The starting design is a nanobody that sits against the strands and neighbouring loops of a CYTH domain-containing protein from an unclassified Streptomyces, mainly through CDR3.

Target: MEIERKFLLAAPPDPGHPVLSAARRVQLEQIYLSVGPAGEERIRHWRCGDTERFFHTLLTPLRPGVRTIDEREIGPEAYARLRRRGDPGRQPVVKERWLFDWRGRLFELDIIREPASRACRILEVQLDKERQQVSLPEFLLIDREVTGHPAFSNADIARG

Starting binder: QVQLVESGGGSVQAGGSLRLSCAASGSTSNLRSMAWFRQAPGKGREGVAVIGSGTKYADAVKGRFTISQDNAKNTLYLQMNSLKPEDTAMYYCAATFSSQGRGLLNFPYLYLYWGQGTQVTVSS

Co-folded model of the target and the binder:
């Protein structure tokens, strides 16, 4: 079970800020195979430098910000086959994920570039408890919290 | 910030044992998980063992390797027994603030801090 909170950024982050310049950057492509009330099935291509990895994931949402995840690594050939079965009502979600430490907590800043009509920047943080207080990085301009908001799920973003 | 320094690498004959150590310093109180990764020449970096809320091992090392920490959580160990030539690799200590068990062995990207590595060479 994963517990996370999501925050929409109001402005582009400063990539020169010391915390962000030290962040680990990952390129991600996500393809949705099926999405329904019972959950989501997706594949994901991770790239960091010269390293590439591919995953097949089943997500079951329980409540806003809370889900169960069943994820396994797959090969590039399996990824290519599954990619052809992508949900025709959805497009690939292409993003760069920045991983960094802020006051002893792992943050993930997703810079979503595709679909271009849905481009945005979402800060995510994983929690131990559902109602845990979180100190957000002051150097990021936060518009609002979007945890559990349907329009800011990656599956909805994939609709374009 | 966190600094990680590995030690204990070296050359051994197949069937032998080595014990790796990783000294952690700096802002270590919020670390949730620590791990050993390894990389053989021409291959990707792979997870060996992780310790956090519990322990997990790569299939290739189960029953032969043991990950542990001292009581102060400032030193991570990897006891490697029954070593094989395929265990030859550079071994890296890694640390993260994530407490999630999902993928911690499989996702090097979740580890924010890395040591410089220590070489292990197992000869036949």
């Amino acid at each position: 079970m994963e517990i996370e909170r999501k925050f929409l950024l109001a402005a582009p982050p400063d990539p020169g800020h010391p915390v962000l310049s030290a962040a680990r950057r990952v390129q991600l492509e996500q393809i949705y195979l099926s999405v329904g009330p019972a959950g989501e099935e997706r594949i994901r291509h991770w790239r960091c430098g010269d390293t590439e990895r591919f995953f097949h994931t089943l997500l079951t949402p329980l409540r806003p910000g809370v889900r169960t995840i069943d994820e396994r690594e797959i090969g590039p050939e399996a990824y290519a086959r599954l990619r052809r079965r992508g949900d025709p009502g959805r497009q690939p979600v292409v993003k760069e994920r920045w991983l960094f430490d802020w006051r002893g907590r792992l943050f993930e800043l997703d810079i979503i570039r595709e679909p271009a009509s849905r481009a945005c920047r979402i800060l995510e943080v994983q929690l131990d408890k559902e109602r845990q207080q979180v100190s957000l990085p002051e150097f990021l301009l936060i518009d609002r919290e979007v945890t559990g908001h349907p329009a800011f799920s990656n599956a909805d973003i994939a609709r374009g | 910030q966190v600094q990680l320094v590995e030690s204990g690498g070296g050359s051994v004959q197949a069937g032998g044992s080595l014990r790796l150590s990783c000294a952690a310093s700096g802002s270590t109180s919020n670390l949730r998980s620590m791990a050993w990764f390894r990389q053989a020449p021409g291959k990707g970096r792979e997870g060996v063992a992780v310790i956090g809320s519990g322990t997990k091992y790569a299939d290739a090392v189960k029953g032969r390797f043991t990950i542990s920490q001292d009581n102060a959580k400032n030193t991570l160990y990897l006891q490697m027994n029954s070593l094989k030539p395929e265990d030859t690799a550079m071994y890296y200590c890694a640390a993260t603030f994530s407490s999630q068990g999902r993928g911690l062995l499989n996702f090097p990207y979740l580890y924010l801090y890395w040591g410089q590595g220590t070489q292990v060479t197992v000869s036949s």

All structures and binding effects here, however reasonable they look, are computed rather than measured. Numbering is sequential along each chain and follows no antibody scheme.

In CDR3, Phe97, Ser98 and Leu112 cover the target stretch from Leu99 to Leu106. Binder Phe107 rests on target Phe55 and Glu71, and binder Tyr109 on target Arg24, Val26 and Trp46. From CDR1, Asn30 touches target Gly104. This design is the first template, meaning the best so far, on which each variant is built.

## Variant 1

What does N30H/F97R/S99T do?

The variant is expected to be a much weaker binder, and it has no reliable pose. Arginine replaces the ring lying against target Asp101, Gly104 and Arg105, while threonine replaces a serine hydrogen-bonded to target Asp128. Positive charge near Arg105 may be unwelcome, but the changes cannot be separated.

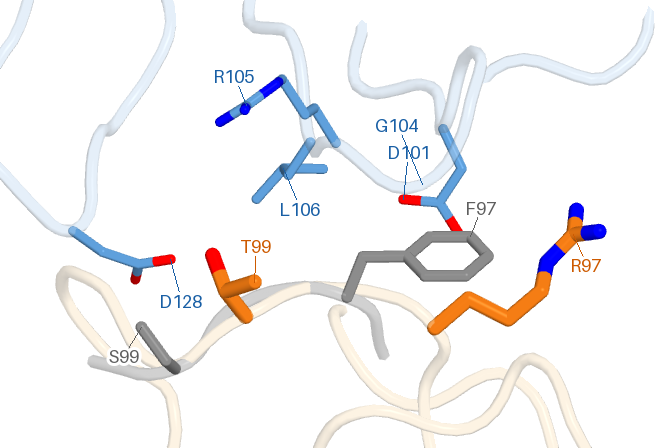
F97R/S99T near target Asp101, Arg105 and Asp128, with old side chains gray, new ones orange and target residues blue. Dashes in these pictures mark polar contacts in a single prediction; a bond that most other predictions lack is treated as absent in the text.

## Variant 2

How does N30K fare in CDR1?

A weaker binder is expected. A long, charged lysine may fit less easily beside target Gly104 than the compact asparagine, though the placement is too uncertain to show this.

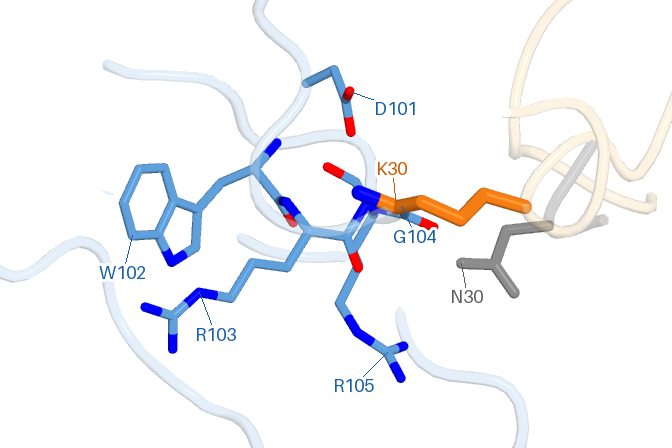
N30K overlaid on the template pose near target Arg103, Gly104 and Arg105.

## Variant 3

What follows from F97K/F107N?

This pair is expected to give a much weaker binder, with no dependable pose. CDR3 loses the ring beside target Arg105 and the ring on target Phe55. Polar replacements plausibly sacrifice nonpolar packing at either site.

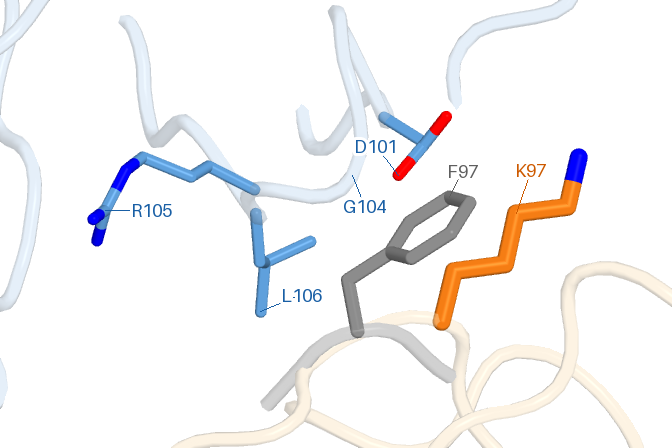
F97K beside target Asp101, Gly104, Arg105 and Leu106.

## Variant 4

How does N30R/N106Y compare with the template?

It is expected to be a weaker binder. Larger side chains replace the asparagine touching target Gly104 and the one making a backbone hydrogen bond with target Arg53. Crowding is possible, but the new contacts are unresolved.

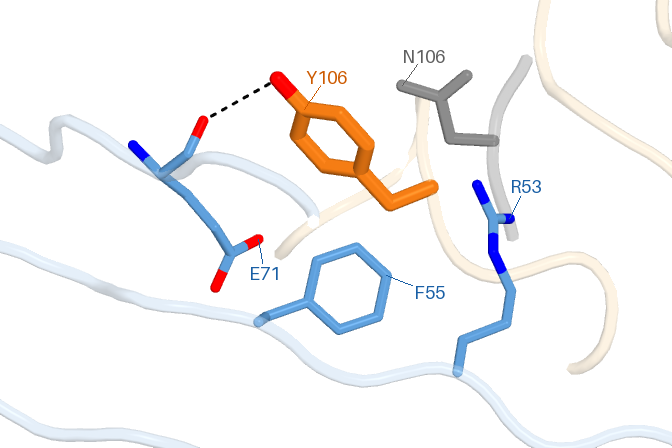
N106Y near target Arg53, Phe55 and Glu71.

## Variant 5

What happens with N30D/F97W/Y109W?

The expected result is a much weaker binder. An acid replaces the amide beside target Gly104, and bulky indoles replace the rings on target Arg105 and Trp46. Without a trustworthy pose, no single change can be blamed.

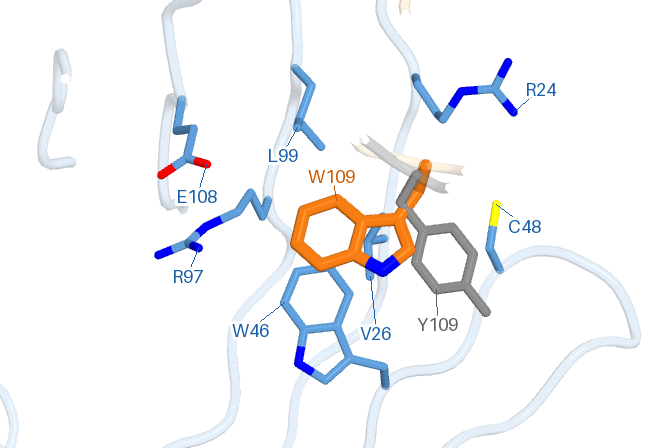
Y109W overlaid on the template pose near target Arg24, Val26 and Trp46.

## Variant 6

What is the effect of N30L/Y109L?

The two leucines are expected to make a much weaker binder, whose position is uncertain. Leucine lacks both the polar amide that meets target Gly104 and the flat ring that meets target Val26 and Trp46. Either loss could matter.

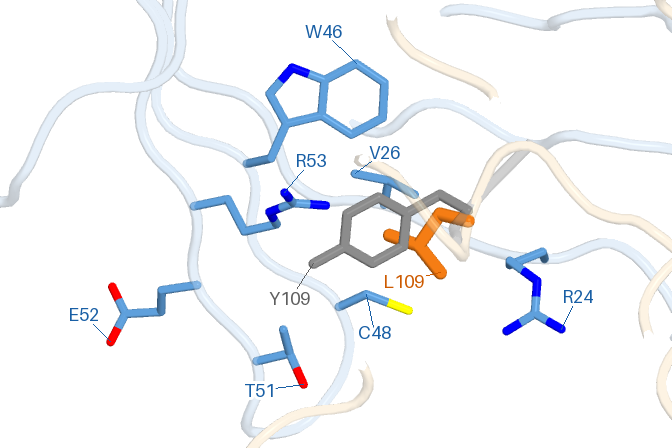
Y109L overlaid on the template pose near target Val26, Trp46 and Cys48.

## Variant 7

What does N106H do by itself?

A much weaker binder is expected, and no clear pose emerges. Binder Asn106 has a backbone hydrogen bond with target Arg53, which alone does not explain such sensitivity. The imidazole ring may disturb the loop's fit.

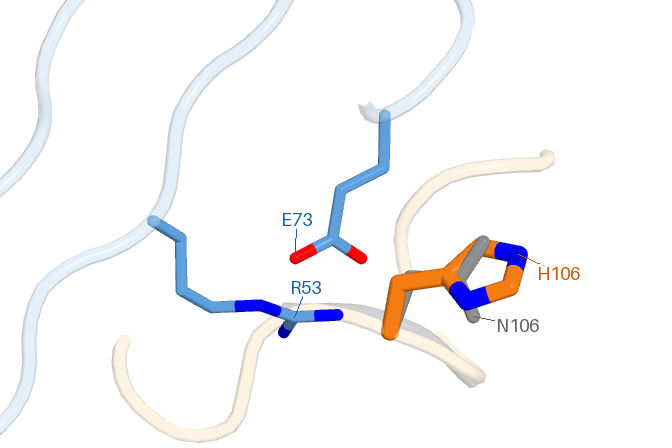
N106H overlaid on the template pose near target Arg53 and Glu73.

## Variant 8

Where does N30Y/Y109V lead?

It leads to what is expected to be a weaker binder. The pair adds bulk beside target Gly104 and removes the ring from target Arg24, Val26 and Trp46. The new contacts are uncertain, and the starting design remains the template.

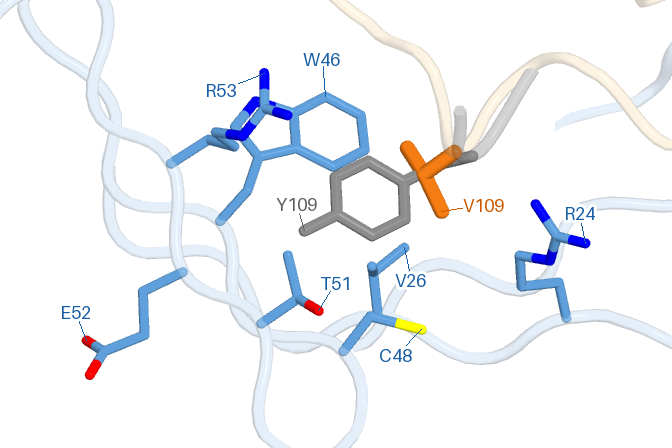
Y109V near target Arg24, Val26 and Trp46.

## Variant 9

How does F97L fare in CDR3?

It is expected to be a much stronger binder and becomes the template. Leu97 keeps the phenylalanine's contacts with target Asp101, Gly104 and Arg105 and also reaches target Leu106. Elsewhere, backbone hydrogen bonds appear between framework Arg45 and target Arg53, and between binder Tyr109 and target Arg24. A smaller, still nonpolar side chain probably lets the nanobody settle more snugly.

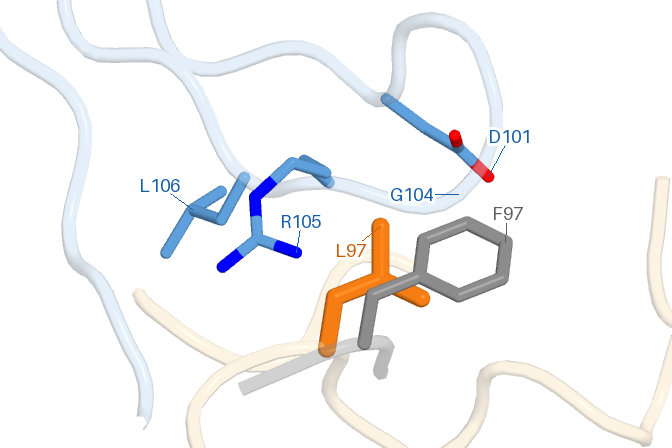
F97L beside target Asp101, Gly104, Arg105 and Leu106.

## Variant 10

With F97L carried forward, what does Y109E do?

It is expected to yield a weaker binder. Glu109 keeps the backbone bond to target Arg24 and the contacts with target Val26 and Trp46, even adding a hydrogen bond to Trp46. However, framework Arg45 loses its bond to target Arg53. That loss, or the cost of placing charge on a nonpolar patch, may outweigh the gain.

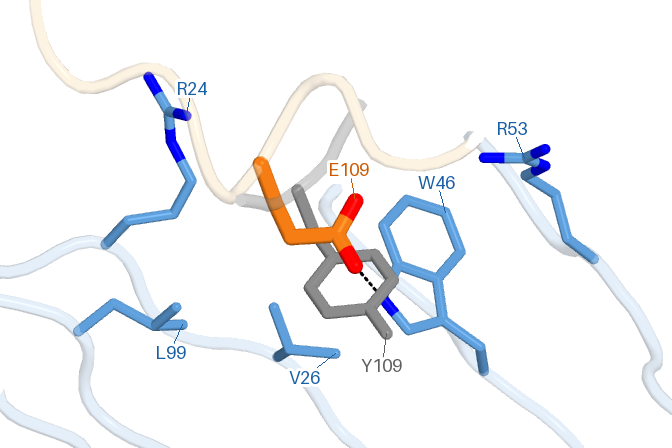
Y109E near target Arg24, Val26, Trp46 and Arg53.

## Variant 11

What comes of F107H/Y109F?

A stronger binder is expected, and both changes enter the template. Phe109 retains the tyrosine's contacts and extends to target Arg47, Cys48, Thr51, Glu52 and Arg53. Binder His107 stays on target Phe55 while trading Glu71 for Trp46. Binder Arg102 gains packing against target Glu2, although binder Asn106 loses its backbone bond to Arg53. Dropping the hydroxyl may seat ring 109 better, but neither change is tested alone.

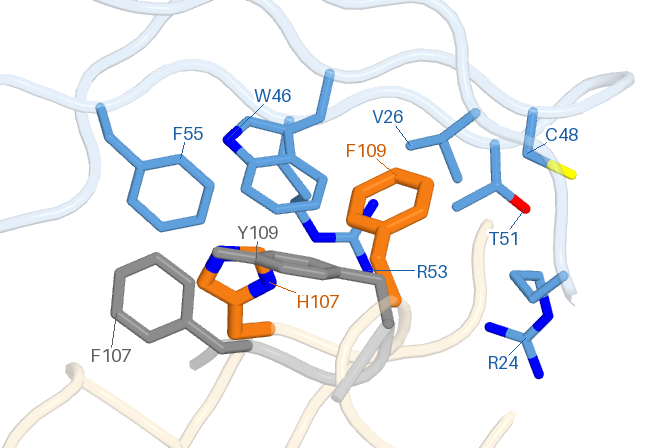
F107H/Y109F among target Val26, Trp46, Arg53 and Phe55.

## Variant 12

What does F109Y/Y111E bring?

The variant is expected to be a much weaker binder and cannot be placed reliably. The hydroxyl returns at binder position 109, and an acid replaces Tyr111, which has a backbone hydrogen bond with target Arg24. Either could unsettle this part of CDR3, despite the nearby positive charge.

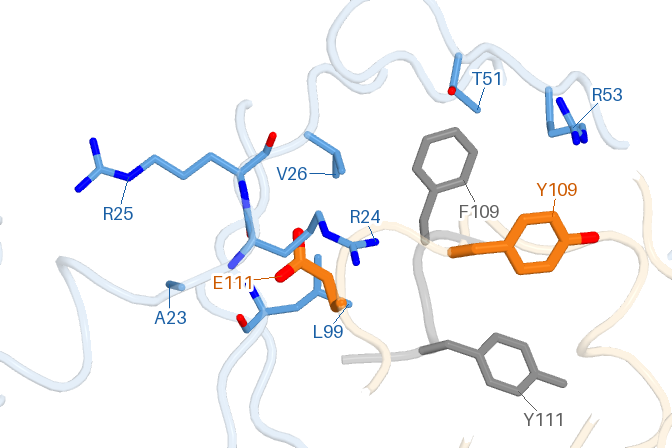
F109Y/Y111E overlaid on the template pose near target Arg24, Val26 and Arg53.

## Variant 13

How does R32S/L110Y/Y113A turn out?

A much weaker binder is expected, sitting in a different pose. Binder Leu110 only grazes the target, whereas Tyr110 presses against target Glu108 and hydrogen-bonds to it. Meanwhile, binder Arg32's salt bridge to target Asp128 and binder Tyr113's hydrogen bond to target Asp101 disappear, and the small replacements make no lasting contact. Neither the new bond nor removing Arg32's charge from beside target Arg105 appears to compensate.

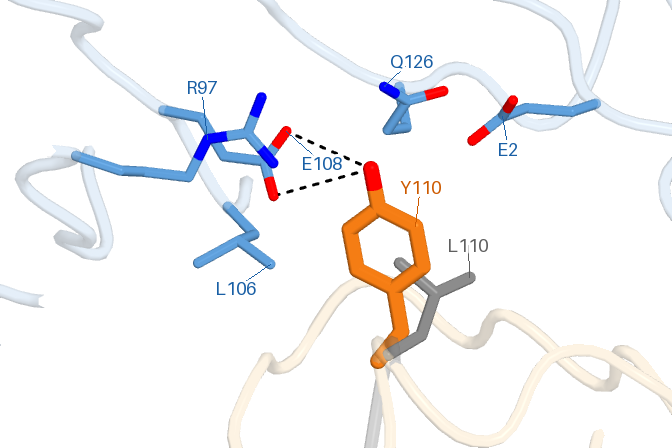
L110Y near target Leu106 and Glu108, with the template overlaid on the new pose.

## Variant 14

What results from N30S/R102Y/F109W?

This combination is expected to be a stronger binder and becomes the template. Ser30 still touches target Gly104. Binder Tyr102 lies on target Ile69 and Glu71, giving up the arginine's salt bridges to target Glu2 and Glu108 but escaping like charges at target Arg44 and Arg97.

Binder Trp109 keeps the backbone bond and adds packing on target Arg24 and Phe55, while leaving Arg47, Thr51 and Glu52. Binder Asn106 also gains contact with Phe55, and binder His107 hydrogen-bonds to Glu71. Better aromatic packing and less repulsion may both contribute, though their shares are unknown.

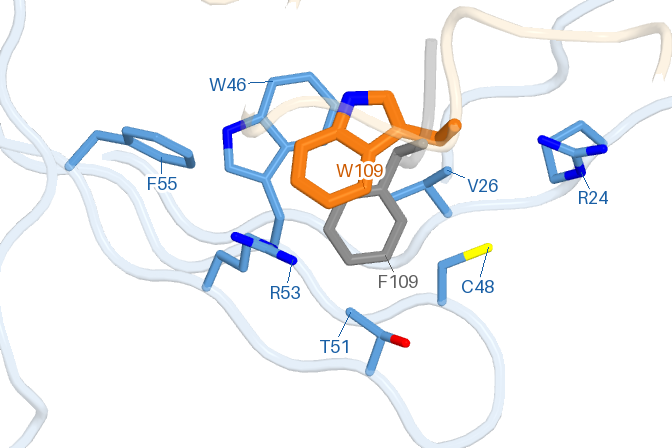
F109W among target Arg24, Val26, Trp46, Arg53 and Phe55.

## Variant 15

What does S99T do alone?

Predicted binding is essentially unchanged, so the template keeps serine. Both residues hydrogen-bond with target Gln126 and Leu127. Threonine, with its extra methyl group, also leans on Leu127, apparently to little benefit.

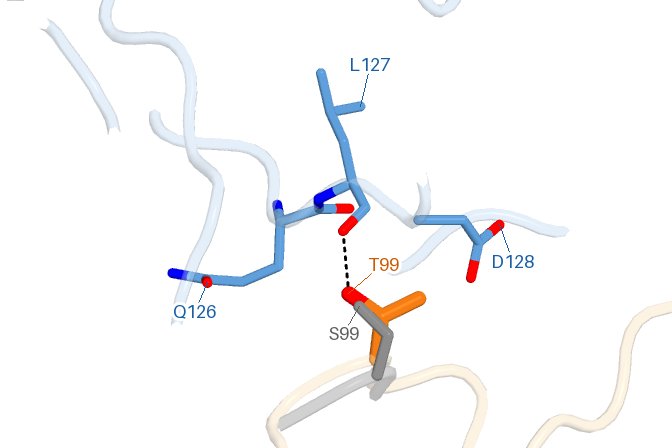
S99T beside target Gln126, Leu127 and Asp128.

## Variant 16

How does Y102R/N106T/W109V compare?

It is expected to be a weaker binder. Arg102 keeps target Ile69 but loses Glu71. Binder Thr106 keeps target Phe55 but loses Arg53 and the asparagine's hydrogen bond to target Glu73. Binder Val109 reaches neither Arg53 nor Phe55. Thinner coverage of these strands is the likely cause.

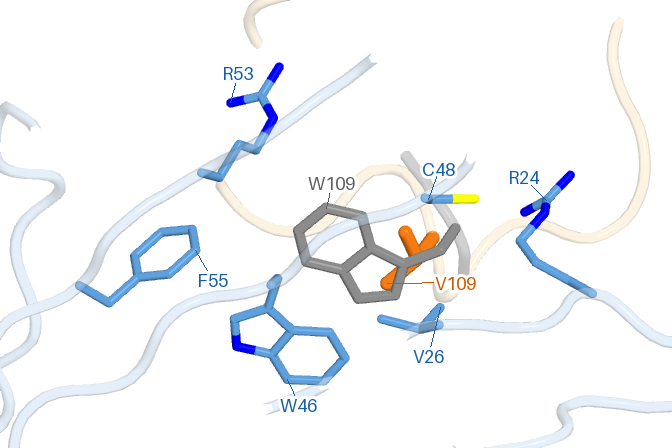
W109V near target Trp46, Arg53 and Phe55.

## Variant 17

What happens with S30Y/L112G?

The expectation is a much weaker binder, with no settled pose. Tyrosine adds bulk beside target Gly104, while glycine removes the side chain covering target Leu99, Phe100, Asp101 and Leu106. Lost packing and a looser loop are plausible causes, but S30Y may contribute too.

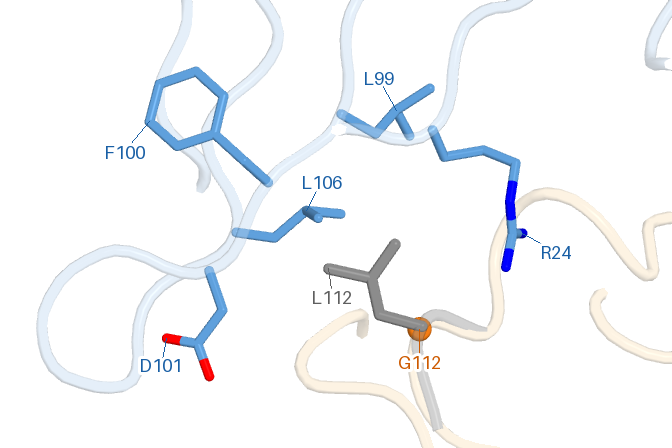
L112G overlaid on the template pose near target Leu99, Phe100, Asp101 and Leu106.

## What the target favors

The best design is variant 14, which carries N30S/F97L/R102Y/F107H/Y109W relative to the start. It is expected to be a much stronger binder than the starting design, and its interface is modelled with confidence.

Final binder: QVQLVESGGGSVQAGGSLRLSCAASGSTSSLRSMAWFRQAPGKGREGVAVIGSGTKYADAVKGRFTISQDNAKNTLYLQMNSLKPEDTAMYYCAATLSSQGYGLLNHPWLYLYWGQGTQVTVSS

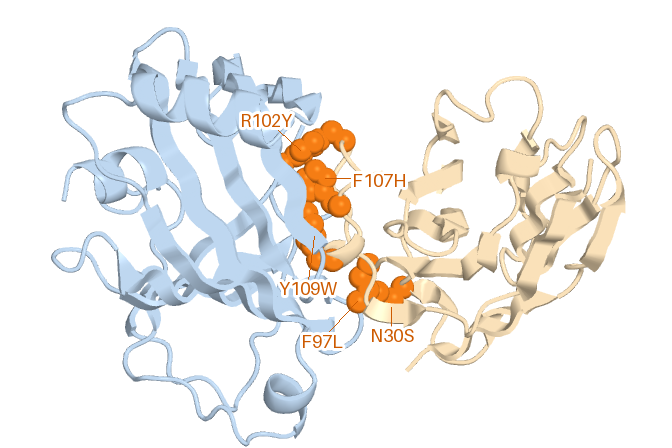
The final complex, with the target pale blue, the binder pale orange and side chains that differ from the start as orange spheres.

The predictions favor a CDR3 that covers two patches. On the target stretch from Leu99 to Leu106, they favor leucines at binder positions 97 and 112, with F97L the only gain traced to a single change. On the strands bearing target Val26, Trp46 and Phe55, they favor phenylalanine or tryptophan at binder position 109, with His107 and Tyr102 reaching toward target Glu71, although these choices are supported only in combination.

Polar links complete the favored interface: binder Arg32 to target Asp128, binder Asn106 to target Glu73, binder Tyr113 to target Asp101, and serine or threonine at binder position 99 to target Gln126 and Leu127. A small polar residue appears to suit binder position 30.

In the binder, the predictions argue directly against Lys30, His106 and Glu109. Combined changes also suggest avoiding positive charge or extra bulk at 97, aliphatic side chains at 109, glycine at 112, and trading established polar links for a new contact.